# Tuning a nanobody against a DUF72 protein

The target is a DUF72 domain-containing protein from Sulfuricellaceae, and the sequence used may be just one domain of it. The binding site combines helices and loops, with aromatic and aliphatic side chains lying beside acidic ones. The binder is a nanobody of 122 residues.

Target sequence: MEKSANHSFYIGSAGWEHPQWEGCFYPDGMPPEWRLTFYNTAFPCVYLAYGEWSGLDLQTLNALVEDTLARFRFVLEPNPAGLSDGDRARLEVLAPRIDPFGGQVVWLEGKLDLKRLAGDLKKLAESTGPVYLISRDHDLAAMNQVKTLLEIMGL

Starting nanobody: QVQLQESGGGLVQAGGSLRLSCAASGRTIINYPAGWFRQAPGKEREFVAAVSRSGERTYNADSVKGRFTISRDNAKNTVSLQMNSLKPEDTAVYYCAAHIEREGEPLYHLYWGQGTQVTVSS

Structure prediction before any mutation:
């Protein structure tokens, strides 16, 4: 079922909490603390800016790991100033859900050119390591188009 | 083809109780998340309750808090919703939804049952 780690492709968003998703992506009435659990059934990764993951305590980070499927990936922006001791502790908690060798982030924003994207994906599939396609503008329709494209391409 | 099957719906008087159950077909495993949603005529589907993989954490919508209890039995591979103190506004089709572990199925796909009608008369 799963692809080789050499060209695994993941579609996700920058963050999982967005007001425009309430009542449409997240069914009405869903409490905020359940939203990551729901999100990871639709998308296999989420990007977190340094401030987002570095601002969480270890108990909260452990809950994020427990709330996601084993193959789910957090894509973390590195500390621009280098790792602190606190950052190292946080990465240890998140280890089951991050790629130890990193990967490429491909940003998506605005109207997608699916034909061009498919060509870019074919080229990326020739290299090693995971590729994380991350929606910067949280456009669910675009994210679902990419999800379908990846499925059609067998990626 | 994987199917989730709900049971336990029906007609009940206000103030009464029903217990809904959800099971997956074959040798599939109901995984995480697992929960119940409902849809009344002319309305959007709404969240009712969800339960963690272990069963240790549960979440309820505010509208059912204190009245509905979700639970799961991993040995029987079922998810249940105990509905007490039912009100006419609880009338809806109730859907079980879950991630299912099965070889060959998409890893990131939430499966839905066909629904079971719950009607609460005043």
């Amino acid at each position: 079922m799963e692809k080789s780690a050499n060209h695994s492709f993941y579609i996700g968003s920058a963050g999982w909490e967005h007001p425009q998703w309430e009542g449409c992506f997240y069914p009405d009435g869903m409490p905020p603390e359940w939203r990551l659990t729901f999100y990871n059934t639709a998308f296999p990764c989420v990007y977190l800016a340094y401030g987002e993951w570095s601002g969480l305590d270890l108990q909260t980070l452990n809950a994020l790991v427990e709330d996601t499927l084993a193959r789910f990936r957090f894509v973390l922006e590195p500390n621009p100033a280098g790792l602190s001791d606190g950052d190292r502790a946080r990465l240890e908690v998140l280890a089951p859900r991050i790629d130890p060798f990193g990967g490429q982030v491909v940003w998506l924003e605005g109207k997608l050119d699916l034909k061009r994207l498919a060509g870019d994906l074919k080229k990326l599939a020739e290299s090693t390591g995971p590729v994380y396609l991350i929606s910067r503008d949280h456009d669910l329709a675009a994210m679902n188009q990419v999800k379908t494209l990846l499925e059609i391409m067998g990626l | 083809q994987v199917q989730l099957q709900e049971s336990g719906g029906g007609l009940v008087q206000a103030g009464g109780s029903l217990r809904l159950s959800c099971a997956a077909s074959g040798r599939t495993i109901i995984n995480y998340p697992a929960g119940w949603f409902r849809q009344a005529p002319g309305k959007e589907r709404e969240f009712v309750a969800a339960v963690s993989r272990s069963g240790e954490r549960t979440y309820n919508a505010d509208s059912v808090k204190g009245r509905f209890t979700i639970s799961r039995d991993n040995a029987k591979n079922t998810v249940s919703l105990q509905m007490n103190s039912l009100k006419p506004e609880d009338t809806a089709v109730y859907y079980c939804a879950a991630h299912i572990e099965r070889e060959g199925e998409p890893l990131y796909h939430l499966y839905w049952g066909q629904g079971t009608q719950v009607t609460v008369s005043s």

Residues are numbered sequentially along each chain, without an antibody numbering scheme. Every structure here, and every verdict on whether a mutation helps or harms binding, is computed rather than measured.

In the starting model, the target's Trp34 is surrounded by the binder's Tyr32, Pro33, Phe47, Ala50 and Tyr59. Framework residues cover the target loop from Pro27 to Pro31, while CDR3 reaches toward the target's Thr41, Pro44 and Arg71. Each step mutates the best design so far and is compared with it.

## 1. Ala50→Trp

With Ala50→Trp, predicted binding is greatly weakened relative to the starting design. The binder's Ala50, in CDR2, rests against the target's Trp34, and the variant yields no reliable model of the complex. A second indole probably cannot fit where a methyl group sits. Alanine stays.

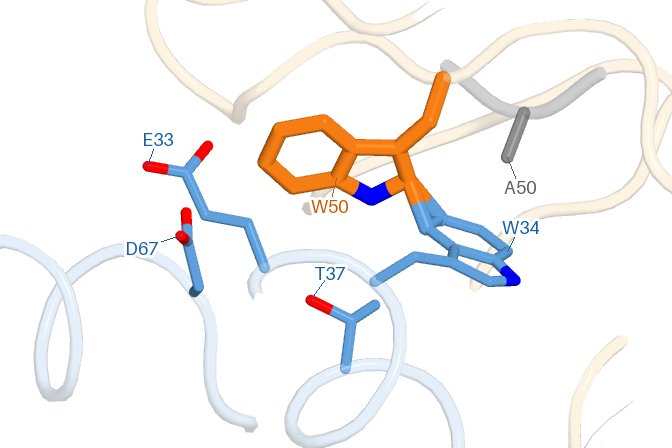
Ala50→Trp near the target's Glu33, Trp34, Thr37 and Asp67, with the old side chain gray, the new one orange and target residues blue. In every panel, a dashed line is a polar contact in that particular model; the text counts only contacts that most of the models share.

## 2. Tyr32→Asp/Tyr59→Ser

The Tyr32→Asp/Tyr59→Ser variant, modelled with the target, appears to be a weaker binder. Tyr32 in CDR1 contacts the target's Trp34, Thr37 and Asp67, and Tyr59 in CDR2 contacts its Glu33 and Trp34. The variant cannot be placed with confidence. Stripping both rings from Trp34 may be costly, as may putting an acid near Asp67, but the effects cannot be separated. Both tyrosines remain.

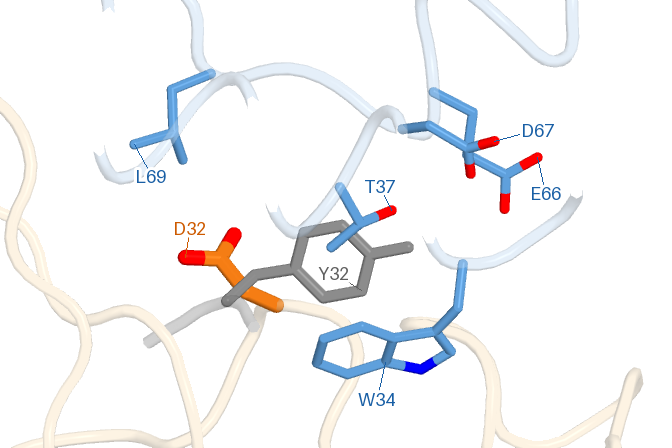
Tyr32→Asp with the target's Trp34, Thr37, Glu66, Asp67 and Leu69.

## 3. Pro33→Val/Glu105→Gln

Under Pro33→Val/Glu105→Gln, predicted affinity falls sharply. Pro33 in CDR1 lies against the target's Trp34, Thr37 and Thr41, whereas Glu105 in CDR3 has no consistent partner. No dependable binding mode emerges. Losing proline's compact, rigid ring is the more obvious suspect, although neither mutation is tested alone. Both are discarded.

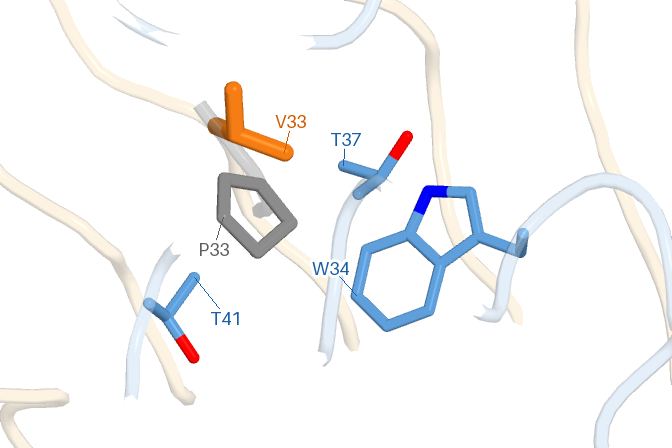
Pro33→Val beside the target's Trp34, Thr37 and Thr41.

## 4. Leu107→Thr

If Leu107→Thr is applied, binding is predicted to go up by a large margin. In CDR3, Leu107 leans on the target's Arg71, but Thr107 settles against Asn40, Phe43 and Pro44, and the whole nanobody shifts.

The binder's Ser54 gains a backbone hydrogen bond to the target's Glu66, His99 moves from the target's Leu69 to Thr41, and Glu101 takes over at Leu69. The binder's Tyr32 loses contact with Asp67, and its Pro33 with Thr41. The smaller, partly polar threonine plausibly lets CDR3 seat more snugly, with benefits across the interface. This becomes the best design so far.

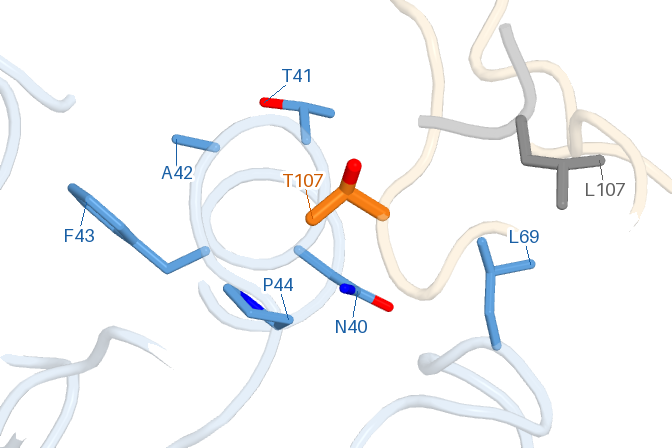
Leu107→Thr, with the old binder laid onto the new pose, among the target's Asn40, Thr41, Ala42, Phe43, Pro44 and Leu69.

## 5. Ala50→Thr/Gly104→Asp

Predicted binding after Ala50→Thr/Gly104→Asp deteriorates severely. Ala50 sits on the target's Trp34, while Gly104 in CDR3 only grazes its Arg71. The variant has no trustworthy pose. As in step 1, a larger residue at position 50 may crowd Trp34, though replacing a flexible glycine could also disturb CDR3. Neither mutation is kept.

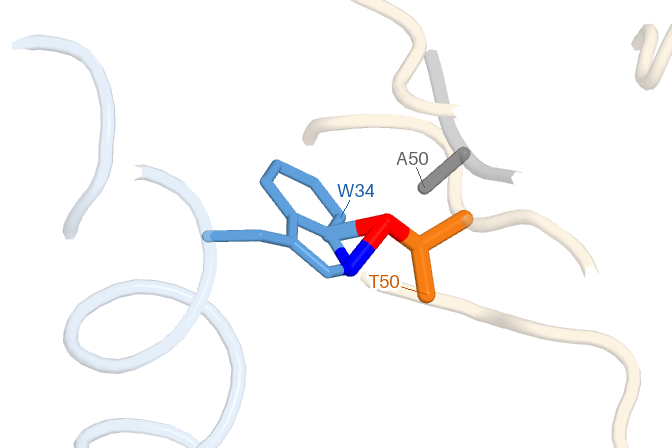
Ala50→Thr next to the target's Trp34.

## 6. Glu56→Arg

When Glu56→Arg is modelled, the complex is essentially unaffected. Neither side chain at this CDR2 position makes lasting contact with the target. Reversing the charge probably matters little because no partner is engaged, even with the target's acidic Glu66 in the neighborhood. Glutamate is retained.

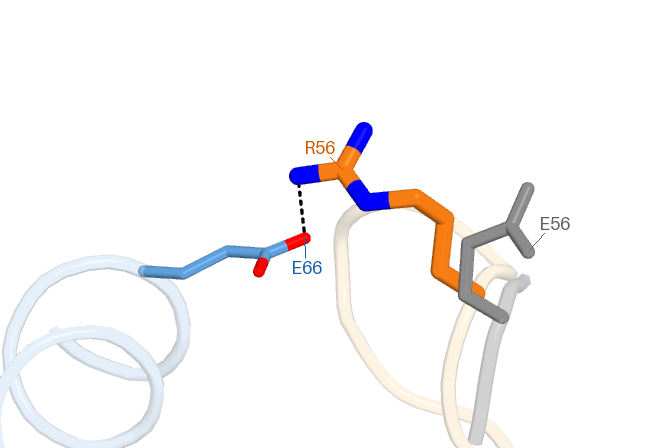
Glu56→Arg and the target's Glu66.

## 7. Arg53→Lys/Leu110→Ile

With Arg53→Lys/Leu110→Ile, predicted binding improves relative to the best design so far. Lys53 in CDR2 contacts the target's Glu66 as arginine did, and also comes close to the like charge of its Arg97. Ile110 in CDR3 keeps leucine's contact with the target's Thr41. The binder's Pro106 loses touch with the target's His7.

These contacts do not explain the gain, and neither mutation can be credited alone. Both are carried forward.

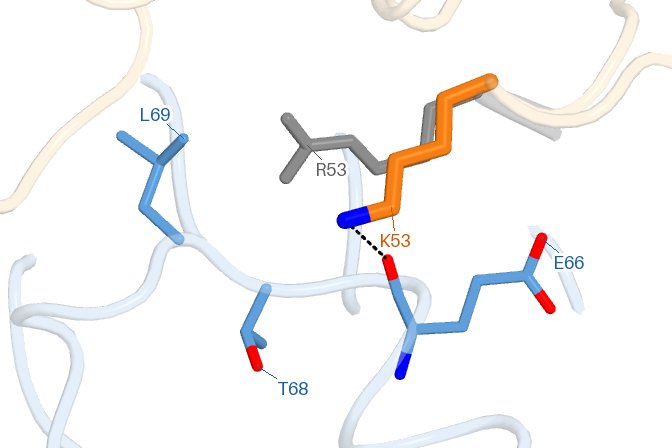
Arg53→Lys near the target's Glu66, Thr68 and Leu69.

## 8. Lys53→His/Pro106→Leu

The modelled Lys53→His/Pro106→Leu variant looks like a much weaker binder. Lys53 lies against the target's Glu66. Pro106 in CDR3 contacts the target's Pro44 and Arg71 and makes a backbone hydrogen bond to its Asn40. No convincing complex is obtained after the change. Leucine may loosen a loop shape that proline holds, and the shorter, mostly neutral histidine may suit Glu66 less well. Either could be responsible, and both are dropped.

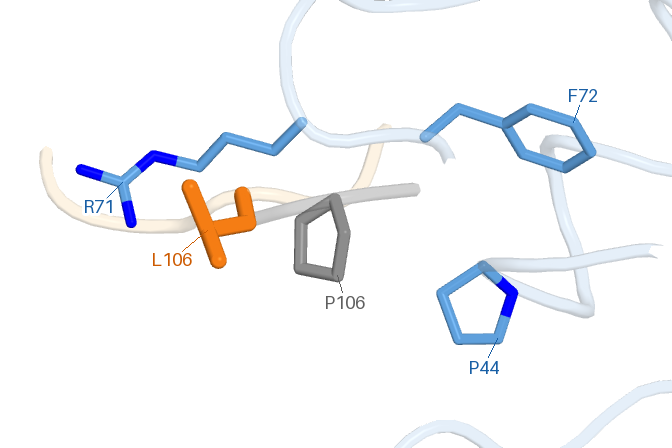
Pro106→Leu, with the variant laid onto the earlier design's pose, beside the target's Pro44, Arg71 and Phe72.

## 9. His99→Tyr

Under His99→Tyr, the computed affinity moves upward. His99 in CDR3 touches only the target's Thr41. Tyr99 keeps that contact, extends to Thr37 and Trp34, and forms a hydrogen bond with Trp34. The longer aromatic side chain seems to fill available space along this helix while bringing a polar group within reach of a partner. Tyr99 joins the best design so far.

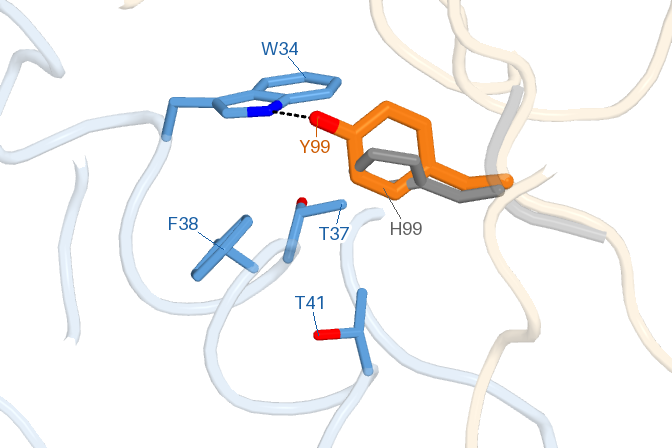
His99→Tyr against the target's Trp34, Thr37, Phe38 and Thr41.

## 10. Glu101→Met

If Glu101→Met is applied, binding is expected to drop steeply. Glu101 in CDR3 rests on the target's Leu69, so a hydrophobic replacement might seem natural, yet the variant finds no well-defined pose. That contact does not account for the loss. The carboxylate may support the loop's shape or complement the target's nearby Arg71, but this is conjecture. Glutamate stays.

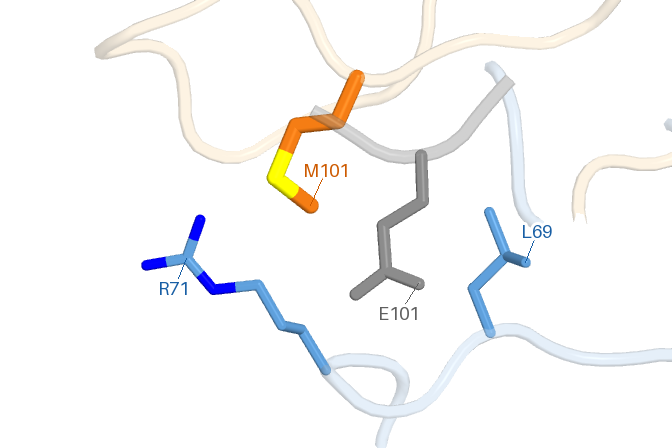
Glu101→Met near the target's Leu69 and Arg71.

## 11. Tyr59→Leu

Predicted binding after Tyr59→Leu remains comparable. Leu59 preserves tyrosine's contacts with the target's Glu33 and Trp34 and adds Pro31, while the binder's Arg57 loses contact with the target's Ala63. Nonpolar bulk apparently suffices here without an aromatic ring, which is compatible with the result for the serine-containing variant in step 2. With no clear gain, tyrosine remains.

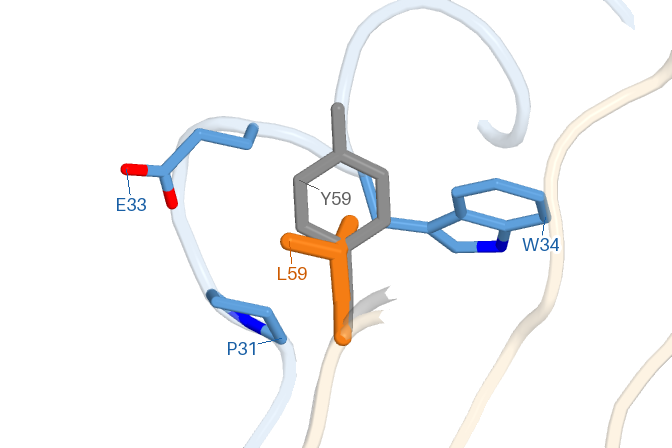
Tyr59→Leu with the target's Pro31, Glu33 and Trp34.

## 12. Ser54→Asn

When Ser54→Asn is modelled, the complex is about as stable as before. Ser54 in CDR2 hydrogen-bonds to the target's Glu66 through both backbone and side chain. Asn54 still bonds to Glu66, but the backbone bond disappears, as does one from the binder's Ser52. The binder's Tyr99 gains contact with the target's Phe38, and Tyr108 loses the target's Thr68. Either small polar donor seems adequate, and serine is kept.

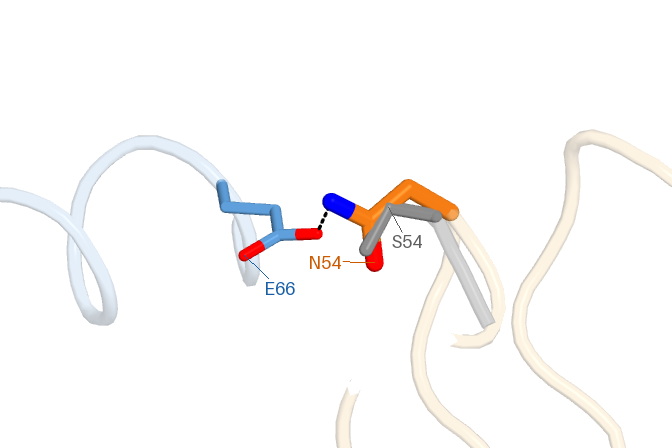
Ser54→Asn beside the target's Glu66.

## 13. Gly104→Arg

With Gly104→Arg, predicted binding is effectively unchanged. Glycine barely reaches the target's Arg71, and arginine only brushes that residue and Met1. The binder's Tyr108 again loses contact with the target's Thr68. Position 104 probably lies far enough toward the edge for a long, positive side chain to stay out of the way. The mutation is not adopted.

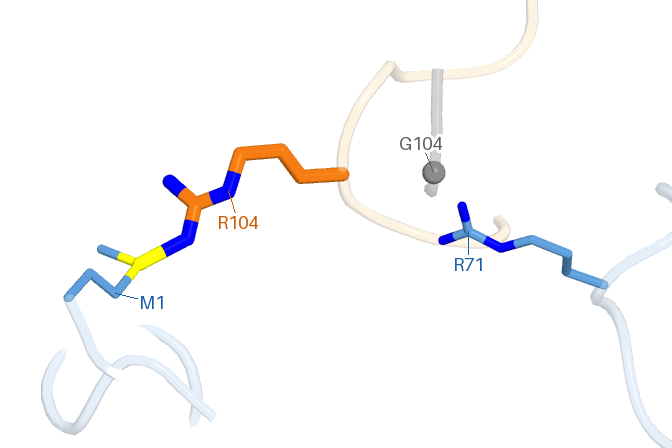
Gly104→Arg, with the old binder laid onto the new pose, near the target's Met1 and Arg71.

## 14. Gly104→Glu

The Gly104→Glu variant seems no different as a binder in the model. Glu104 makes fuller contact with the target's Arg71 than glycine does, though without a salt bridge, and the binder's Tyr59 picks up the target's Pro31. Tolerance of both charges suggests an exposed position. It also points suspicion in step 5 toward Thr50, although Asp104 is never tested alone. Glycine stays.

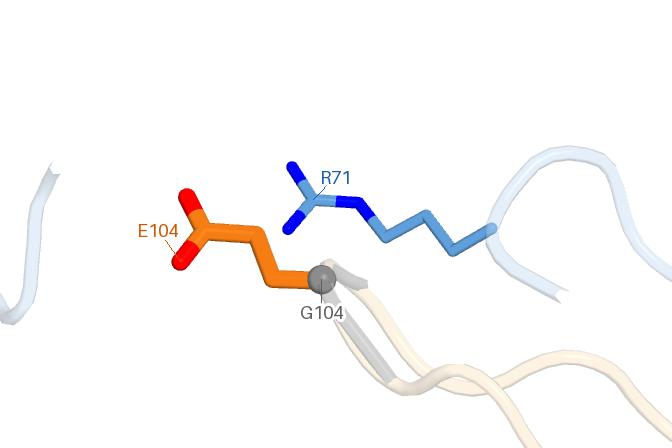
Gly104→Glu next to the target's Arg71.

## 15. Thr107→Asp

Under Thr107→Asp, predicted affinity moves downward. Thr107 fits against the target's Asn40, Phe43 and Pro44, whereas Asp107 merely skims Asn40 through Phe43, Leu69 and Lys147. The binder's Tyr108 loses its hydrogen bond to the target's Asp67 backbone and its contact with Thr68. The binder's Arg57 leaves Ala63, although Tyr99 gains Phe38.

Taken with step 4, this suggests a niche suited to a compact, uncharged residue: leucine may be too large, and aspartate too costly to remove from water. Threonine is retained.

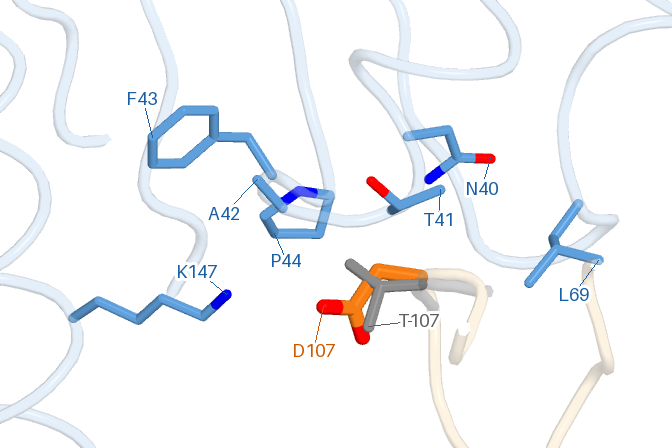
Thr107→Asp among the target's Asn40, Thr41, Ala42, Phe43, Pro44, Leu69 and Lys147.

## The final design

The best design overall comes from step 9 and carries Arg53→Lys/His99→Tyr/Leu107→Thr/Leu110→Ile. It is predicted to bind far better than the starting nanobody, with a confidently modelled interface.

Final sequence: QVQLQESGGGLVQAGGSLRLSCAASGRTIINYPAGWFRQAPGKEREFVAAVSKSGERTYNADSVKGRFTISRDNAKNTVSLQMNSLKPEDTAVYYCAAYIEREGEPTYHIYWGQGTQVTVSS

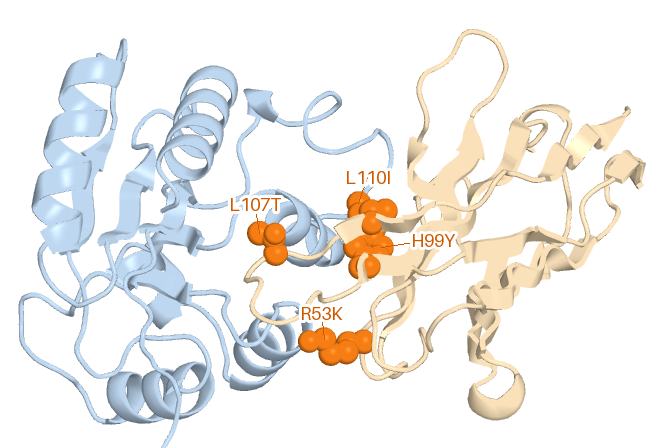
The whole final complex, with the target pale blue, the binder pale orange and side chains that differ from the start as orange spheres.

## What this target wants from a binder

The predictions favor close packing around the target's Trp34, with a small alanine at binder position 50, tyrosine or leucine at 59, and a hydrogen-bonding tyrosine at 99. The framework's Phe37, Glu46 and Phe47 cover the adjoining target loop, though none is varied here.

Around the target's Asn40 to Pro44, the models favor a compact, neutral threonine at binder position 107. Its neighbors Pro106 and Tyr108 make backbone hydrogen bonds to Asn40, while Ile110 covers the target's Phe38 and Thr41. The target's acidic Glu66 and Asp67 are met by polar and basic CDR2 residues: Ser52, Lys53, serine or asparagine at 54, and the salt-bridging Arg57.

The predictions argue against bulk at binder position 50, leucine or aspartate at 107, and methionine in place of Glu101. Replacing Tyr32, Pro33 or Pro106 also looks risky, although that evidence comes only from paired mutations. Positions 56 and 104 accept either charge, with no predicted gain.